User: What is the target, and what kind of site does it offer?

Advisor: It is a DUF952 domain-containing protein from Stappiaceae, or possibly one domain of it. The site is mostly helical, with a connecting loop, and mixes nonpolar side chains with polar and charged ones.

User: Here is the target sequence: MRRAFACHAVAGTRQGRQMTLIFKIVPKSLWQEAIGLGVFKGAPVDLQDGFIHFSAEDQVRETAAKHFAGQQELLLAAFDADSFGDKLKWETSRGGALFPHLYAPLDPTTALWVKDLPLSPDGSHDFPELAR

The starting design is a 76-residue minibinder: QEEEEVENLSPEQALRLLMSAIRKFEEVEADPEPSQEAINDAYVEILRAERNRRLRRIGERLKERFAAMLKEFFPQ

A model of the two together, with the target as the first chain:
Amino acid sequence: MRRAFACHAVAGTRQGRQMTLIFKIVPKSLWQEAIGLGVFKGAPVDLQDGFIHFSAEDQVRETAAKHFAGQQELLLAAFDADSFGDKLKWETSRGGALFPHLYAPLDPTTALWVKDLPLSPDGSHDFPELAR
Amino acid sequence: QEEEEVENLSPEQALRLLMSAIRKFEEVEADPEPSQEAINDAYVEILRAERNRRLRRIGERLKERFAAMLKEFFPQ
């Protein structure tokens, strides 16, 4: 009788850490520039504000609607917020919500994934699955 | 040219990059409500100028002026 000890799935070693995903909506041309350089220095609004803006999962669709409506040739890039250490700060915007701000240049190869963010016929964007 | 390194463009190619960047900058500046696409396009060319060895200082100055202009269009 040896059954004993496979009482469970074995995912216990990674329990307790949940990856916090943050997202950047970015024009393809600007992202290609970043890939060619090995560094993303920010979009125009990031230049204006002095840090790279990201959106949390529950913020990114509103970001697209408010700031990217009707735009084509966009990408959605996902990142692990914890990978940036203390350079990523969650700071209040005018709406009172905390938004992730990166006070450093971004290594584009740290993206967990990069997917198209296509424009739908109604002028909104068709989001991919945001998990993972 | 292929995905030519912007750093090492020929003098003629660098001049064309600079002239295009300036033209797009001026188009954004002249438009009372510029599209985000036009802003992004101008910005990409300014960044390319900043990375070119021949244009670096001019590109840096264009970027500073572009940032100042954006504050007038999108005040925080």

How are its variants judged?

Advisor: Each is compared with the reference, meaning the best design so far. Every structure and every verdict on binding here comes from computation, not from experimental measurement.

User: What does Q36W do in the binder's third helix?

Advisor: It is predicted to destabilize the complex. Binder Gln36 rests against target Gln71, a polar pairing, whereas the tryptophan variant has no reliable bound structure. A bulky ring may be a poor substitute there.

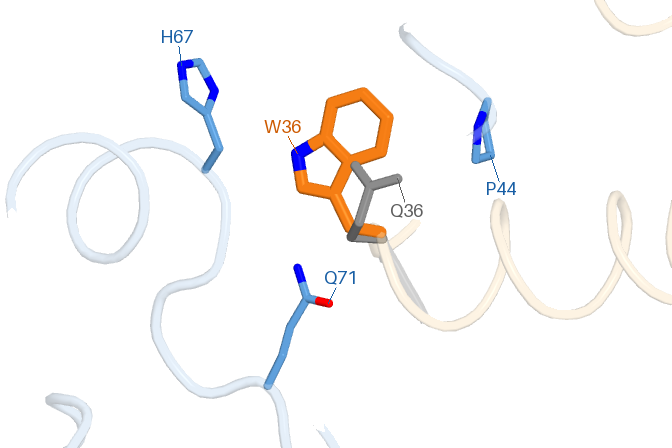
Q36W overlaid on the reference pose near target Pro44, His67 and Gln71, with the old side chain gray, the new one orange and target residues blue. Here and below, any dashes link polar atoms that lie close in one sampled model; the discussion ignores those that don't recur across predictions.

User: And A67G, in the fourth helix?

Advisor: The predicted complex is less stable. Binder Ala67 touches target Leu47, and with glycine the binder cannot be placed confidently. Glycine removes the contacting methyl group and tends to loosen helices, and either could matter.

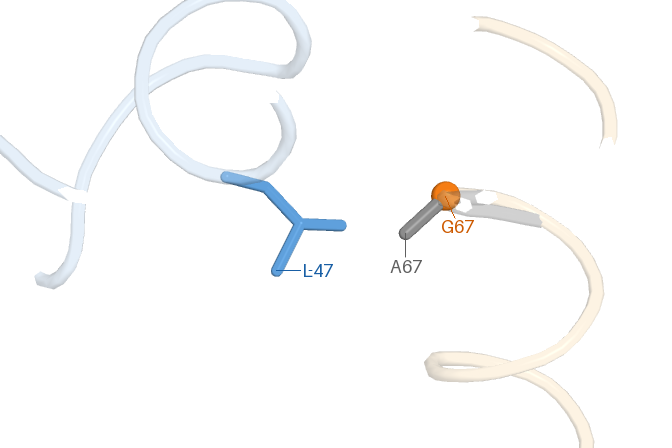
A67G on the reference pose, beside target Leu47.

User: How does Q36F compare with the starting design?

Advisor: It too is predicted to destabilize the complex. The pose is uncertain, so nothing can be identified that replaces the contact with target Gln71. Together with Q36W, this suggests that large aromatics suit the position less well than flexible glutamine.

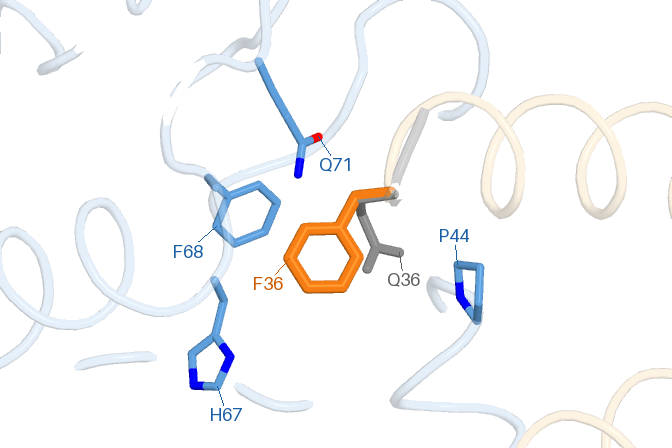
Q36F on the reference pose, with target Pro44, His67, Phe68 and Gln71.

User: What about K71Y in the fourth helix?

Advisor: Destabilization is predicted. Binder Lys71 lies against target Gln48, while the tyrosine variant gives no dependable arrangement. A stiff ring may follow that glutamine less easily than lysine's chain does.

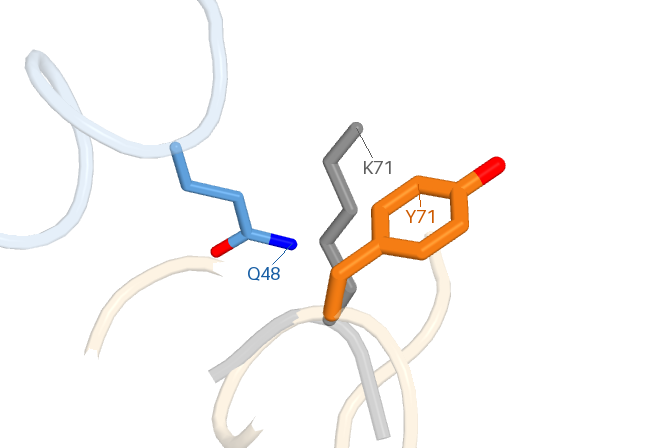
K71Y superimposed on the reference, next to target Gln48.

User: What happens with V44H in the third helix?

Advisor: The mutation is expected to destabilize the complex. Binder Val44 nestles against target Ser29 and Leu30. Histidine is larger and more polar, which may spoil that fit, though its own placement is unresolved.

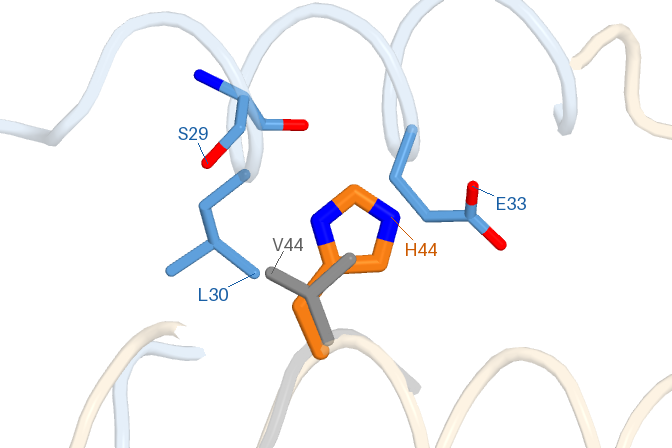
V44H on the reference pose, with target Ser29, Leu30 and Glu33.

User: How does A67W fare?

Advisor: It lowers the predicted stability of the complex. Alanine's contact with target Leu47 gives way to an uncertain pose. Since both shrinking and enlarging this side chain do worse, a methyl group may be about the size that fits.

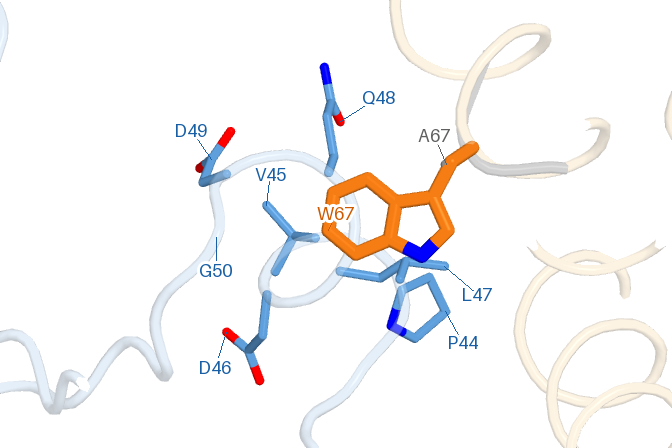
A67W on the reference pose, along the target stretch from Pro44 to Gly50.

User: And R51I, in the third helix?

Advisor: This is predicted to destabilize the complex. Binder Arg51 forms a salt bridge with target Glu33 and leans on target Leu37. The variant has no trustworthy pose, but isoleucine cannot supply the charge, a plausible reason for the loss.

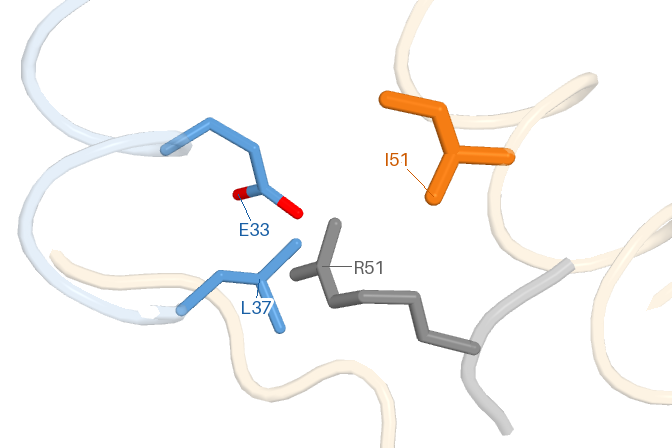
R51I overlaid on the reference, with target Glu33 and Leu37.

User: What does V44W do?

Advisor: Again the prediction is a destabilized complex. Valine's fit against target Ser29 and Leu30 is replaced by no clear binding mode. Histidine and tryptophan both outsize valine, so limited room could explain both results.

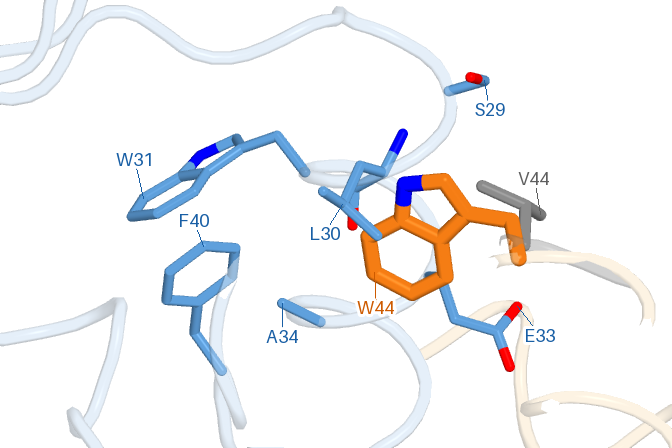
V44W on the reference pose, among target residues including Ser29, Leu30, Trp31 and Glu33.

User: What about L70H in the fourth helix?

Advisor: The complex is predicted to lose stability. Binder Leu70 sits against target Pro44 and Gln48, and histidine leaves the docking in doubt. Proline's nonpolar ring probably favors leucine as a neighbor.

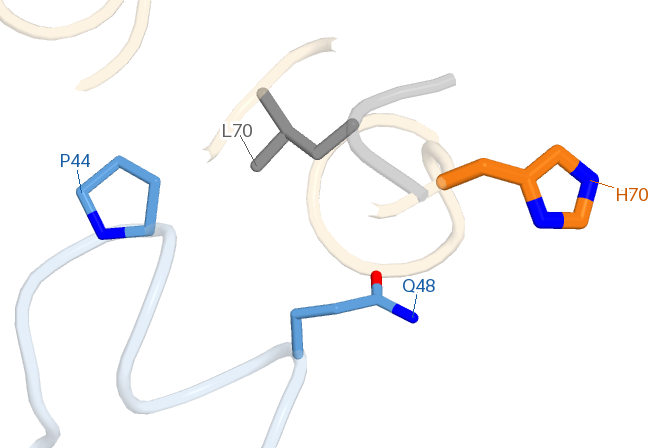
L70H with target Pro44 and Gln48.

User: How does N40W, in the third helix, turn out?

Advisor: It is predicted to destabilize the complex. Binder Asn40 only grazes target Pro27, Pro44 and Gln71. The variant cannot be positioned reliably, so whatever space surrounds the asparagine may not accommodate tryptophan.

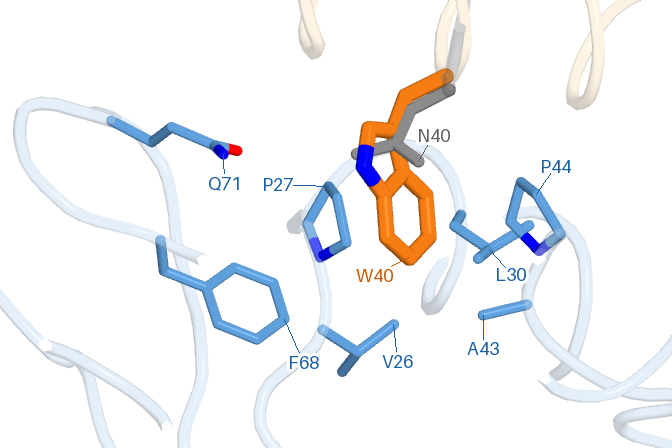
N40W among target residues including Pro27, Leu30, Pro44 and Gln71.

User: And Y43W, a turn further along?

Advisor: Modelled stability falls, so the starting design remains the reference. Binder Tyr43 fits among target Leu30, Ala43, Pro44 and Leu47 and hydrogen bonds to the backbone of target Gly42. Tryptophan's different shape may disturb this arrangement, although its pose is too uncertain to show how.

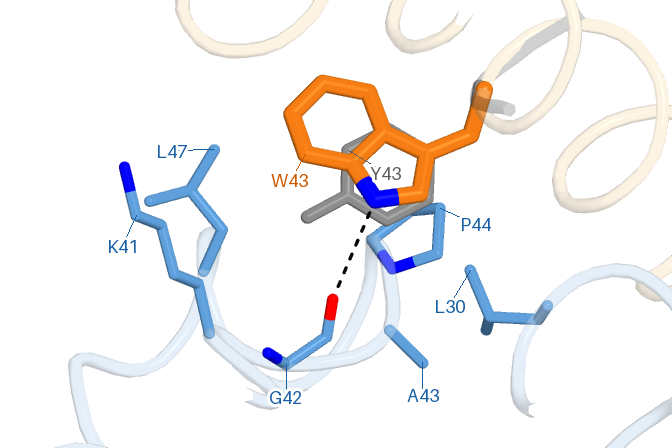
Y43W with target Leu30, Gly42, Ala43, Pro44 and Leu47.

User: What does E50M do in the same helix?

Advisor: It is predicted to stabilize the complex greatly, and this variant becomes the reference. Binder Glu50 has no lasting contact with the target, whereas Met50 lies against target Leu37. Elsewhere, binder Val44 gains contact with target Glu33, and binder Leu47 with target Leu37. A flexible nonpolar chain likely covers that leucine better than a carboxylate can, and removing a negative charge from the helix facing target Glu33 may also help.

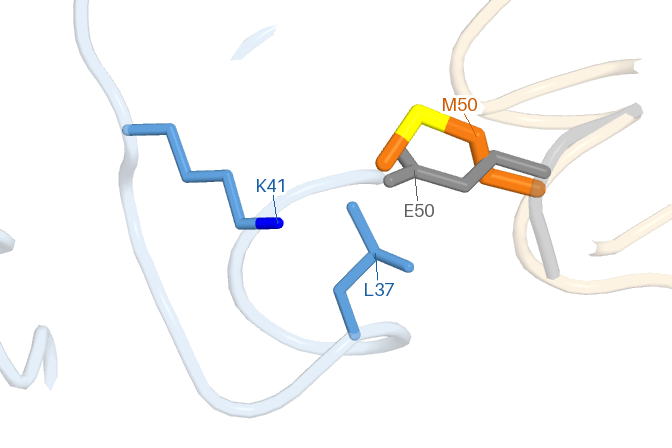
E50M with target Leu37 and Lys41, the earlier binder overlaid on the variant's pose.

User: With Met50 in place, what does N40W do?

Advisor: It is predicted to destabilize the complex severely. Asparagine still brushes target Pro27, Pro44 and Gln71, and tryptophan again yields no credible pose. A loss in both backgrounds points to the side chain itself, probably its bulk.

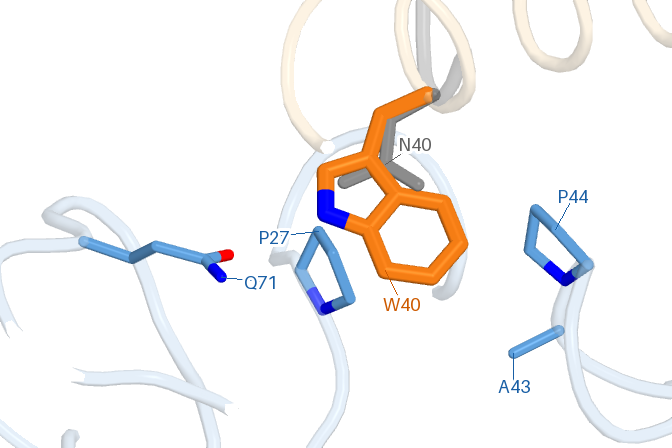
N40W on the reference pose, near target Pro27, Ala43, Pro44 and Gln71.

User: What about F73K in the fourth helix?

Advisor: Stabilization is predicted, so Lys73 joins Met50 in the reference. Neither phenylalanine nor lysine makes a steady target contact here, and binder Leu70 loses a backbone hydrogen bond to target Gln48. The contacts do not explain the gain, though lysine generally suits an exposed position better.

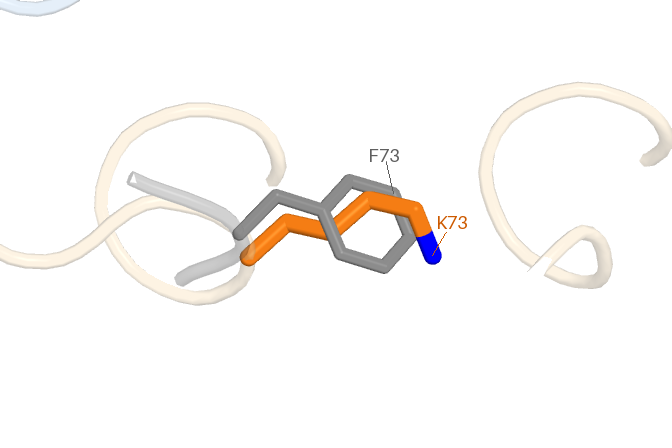
F73K, with no target residue near enough to draw.

User: How does N40L fare?

Advisor: Predicted stability is essentially unchanged, and the reference keeps Asn40. The asparagine skims target Pro27, Leu30 and Pro44, while leucine makes fuller contact with Pro27 and Leu30. However, binder Val44 loses its contact with target Leu30, so the two effects may cancel.

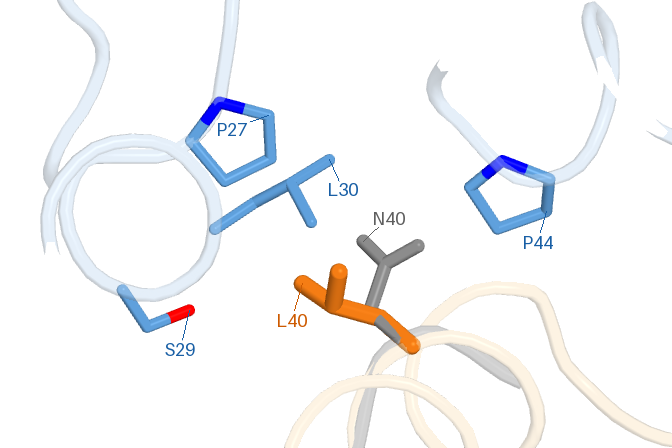
N40L with target Pro27, Ser29, Leu30 and Pro44.

User: And K63H, in the fourth helix?

Advisor: It is predicted to stabilize the complex and is carried forward with Met50 and Lys73. Before the mutation, binder Lys63 touches target Lys41. His63 keeps that contact and also reaches target Leu47. Binder Leu70 gains contact with the same leucine, while binder Tyr43 loses its packing against target Gly42. Mostly neutral histidine may ease repulsion between the lysines while offering a ring for the leucine to rest on.

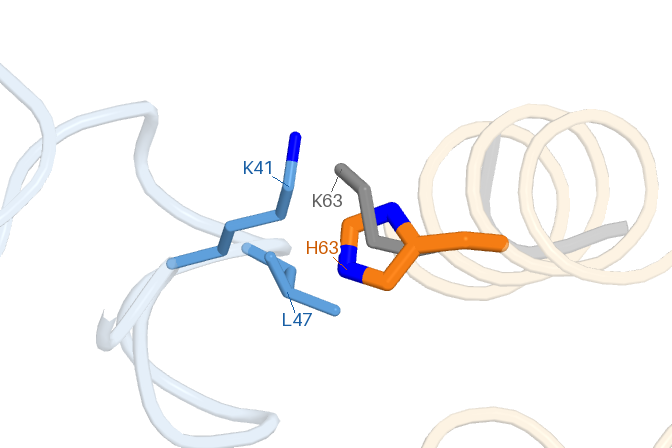
K63H with target Lys41 and Leu47.

User: What does Y43W do in this background?

Advisor: It is expected to destabilize the complex, so tyrosine stays. Tryptophan retains the contacts with target Leu30, Pro44 and Leu47 and the hydrogen bond to the Gly42 backbone. It loses target Ala43, however, and binder His63 loses target Leu47. The larger ring seems to fit less neatly even with the hydrogen bond intact.

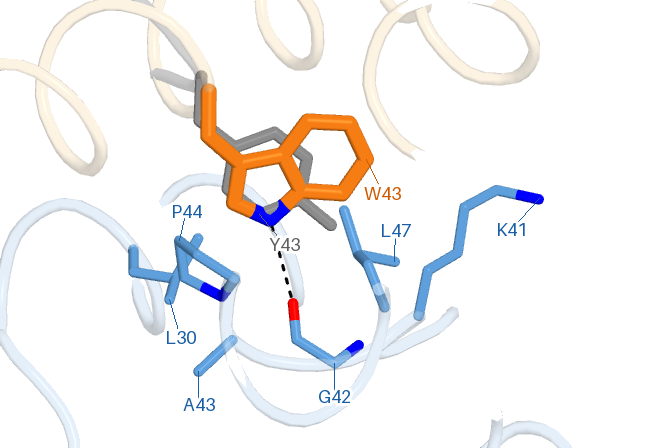
Y43W beside target Leu30, Lys41, Gly42, Ala43, Pro44 and Leu47.

User: What happens with A67Y?

Advisor: A large destabilization is predicted, and Ala67 is kept. Tyrosine still touches target Leu47, but binder Met50 loses target Leu37 and Lys41, and binder His63 also loses that lysine. The ring may wedge the surfaces apart, consistent with the result for tryptophan here.

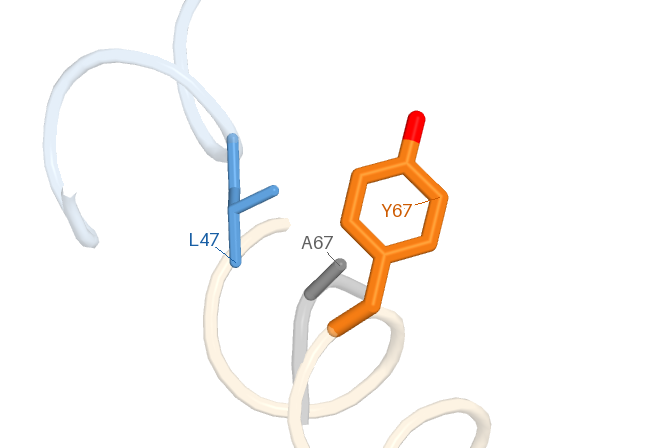
A67Y beside target Leu47.

User: And I39M, in the third helix?

Advisor: The complex is predicted to be about as stable as before, so the reference stands. Both side chains contact target Pro44. Binder Tyr43 loses its hydrogen bond to target Gly42 and its contact with target Ala43, and binder His63 loses target Leu47. The contacts do not show why those losses cost so little.

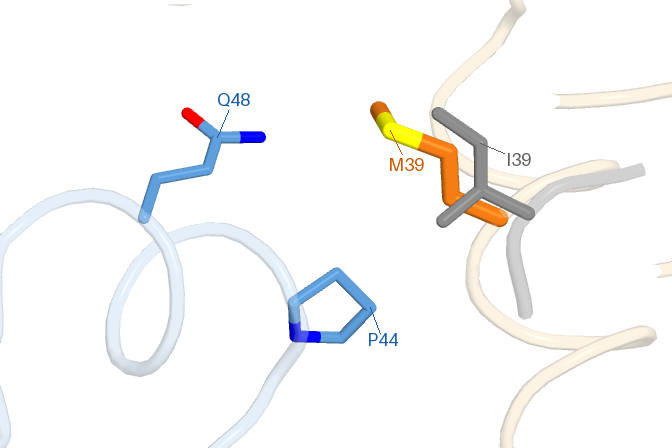
I39M with target Pro44 and Gln48.

User: Which design ranks highest overall?

Advisor: The one combining E50M, F73K and K63H. Its interface is modelled with confidence, and its complex is predicted to be far more stable than the starting one.

Its sequence is: QEEEEVENLSPEQALRLLMSAIRKFEEVEADPEPSQEAINDAYVEILRAMRNRRLRRIGERLHERFAAMLKEKFPQ

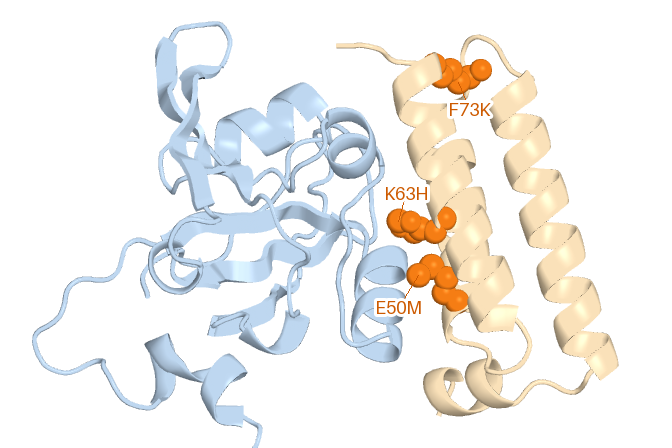
The whole final complex, with the target pale blue, the binder pale orange and the side chains changed by E50M, K63H and F73K as orange spheres.

User: What does this target want from a binder?

Advisor: The predictions favor nonpolar cover for target Leu30, Leu37, Pro44 and Leu47, bordered by polar contacts. On the binder's third helix, that means tyrosine at 43 for packing and a backbone hydrogen bond, compact valine at 44, and isoleucine or methionine at 39. Methionine at 50 gives the largest predicted gain, covering target Leu37 alongside binder Leu47, while binder Arg48 and Arg51 pair with target Glu33.

On the fourth helix, the predictions favor histidine at 63, alanine at 67 and leucine at 70 around target Leu47, with lysine at 71 against target Gln48. They also prefer lysine to phenylalanine at 73, which has no steady target contact.

They disfavor glycine at binder position 67, histidine at 44 or 70, tryptophan at 43, and isoleucine in place of Arg51. Most consistently, they argue against adding bulky aromatics at 36, 40, 44, 67 or 71.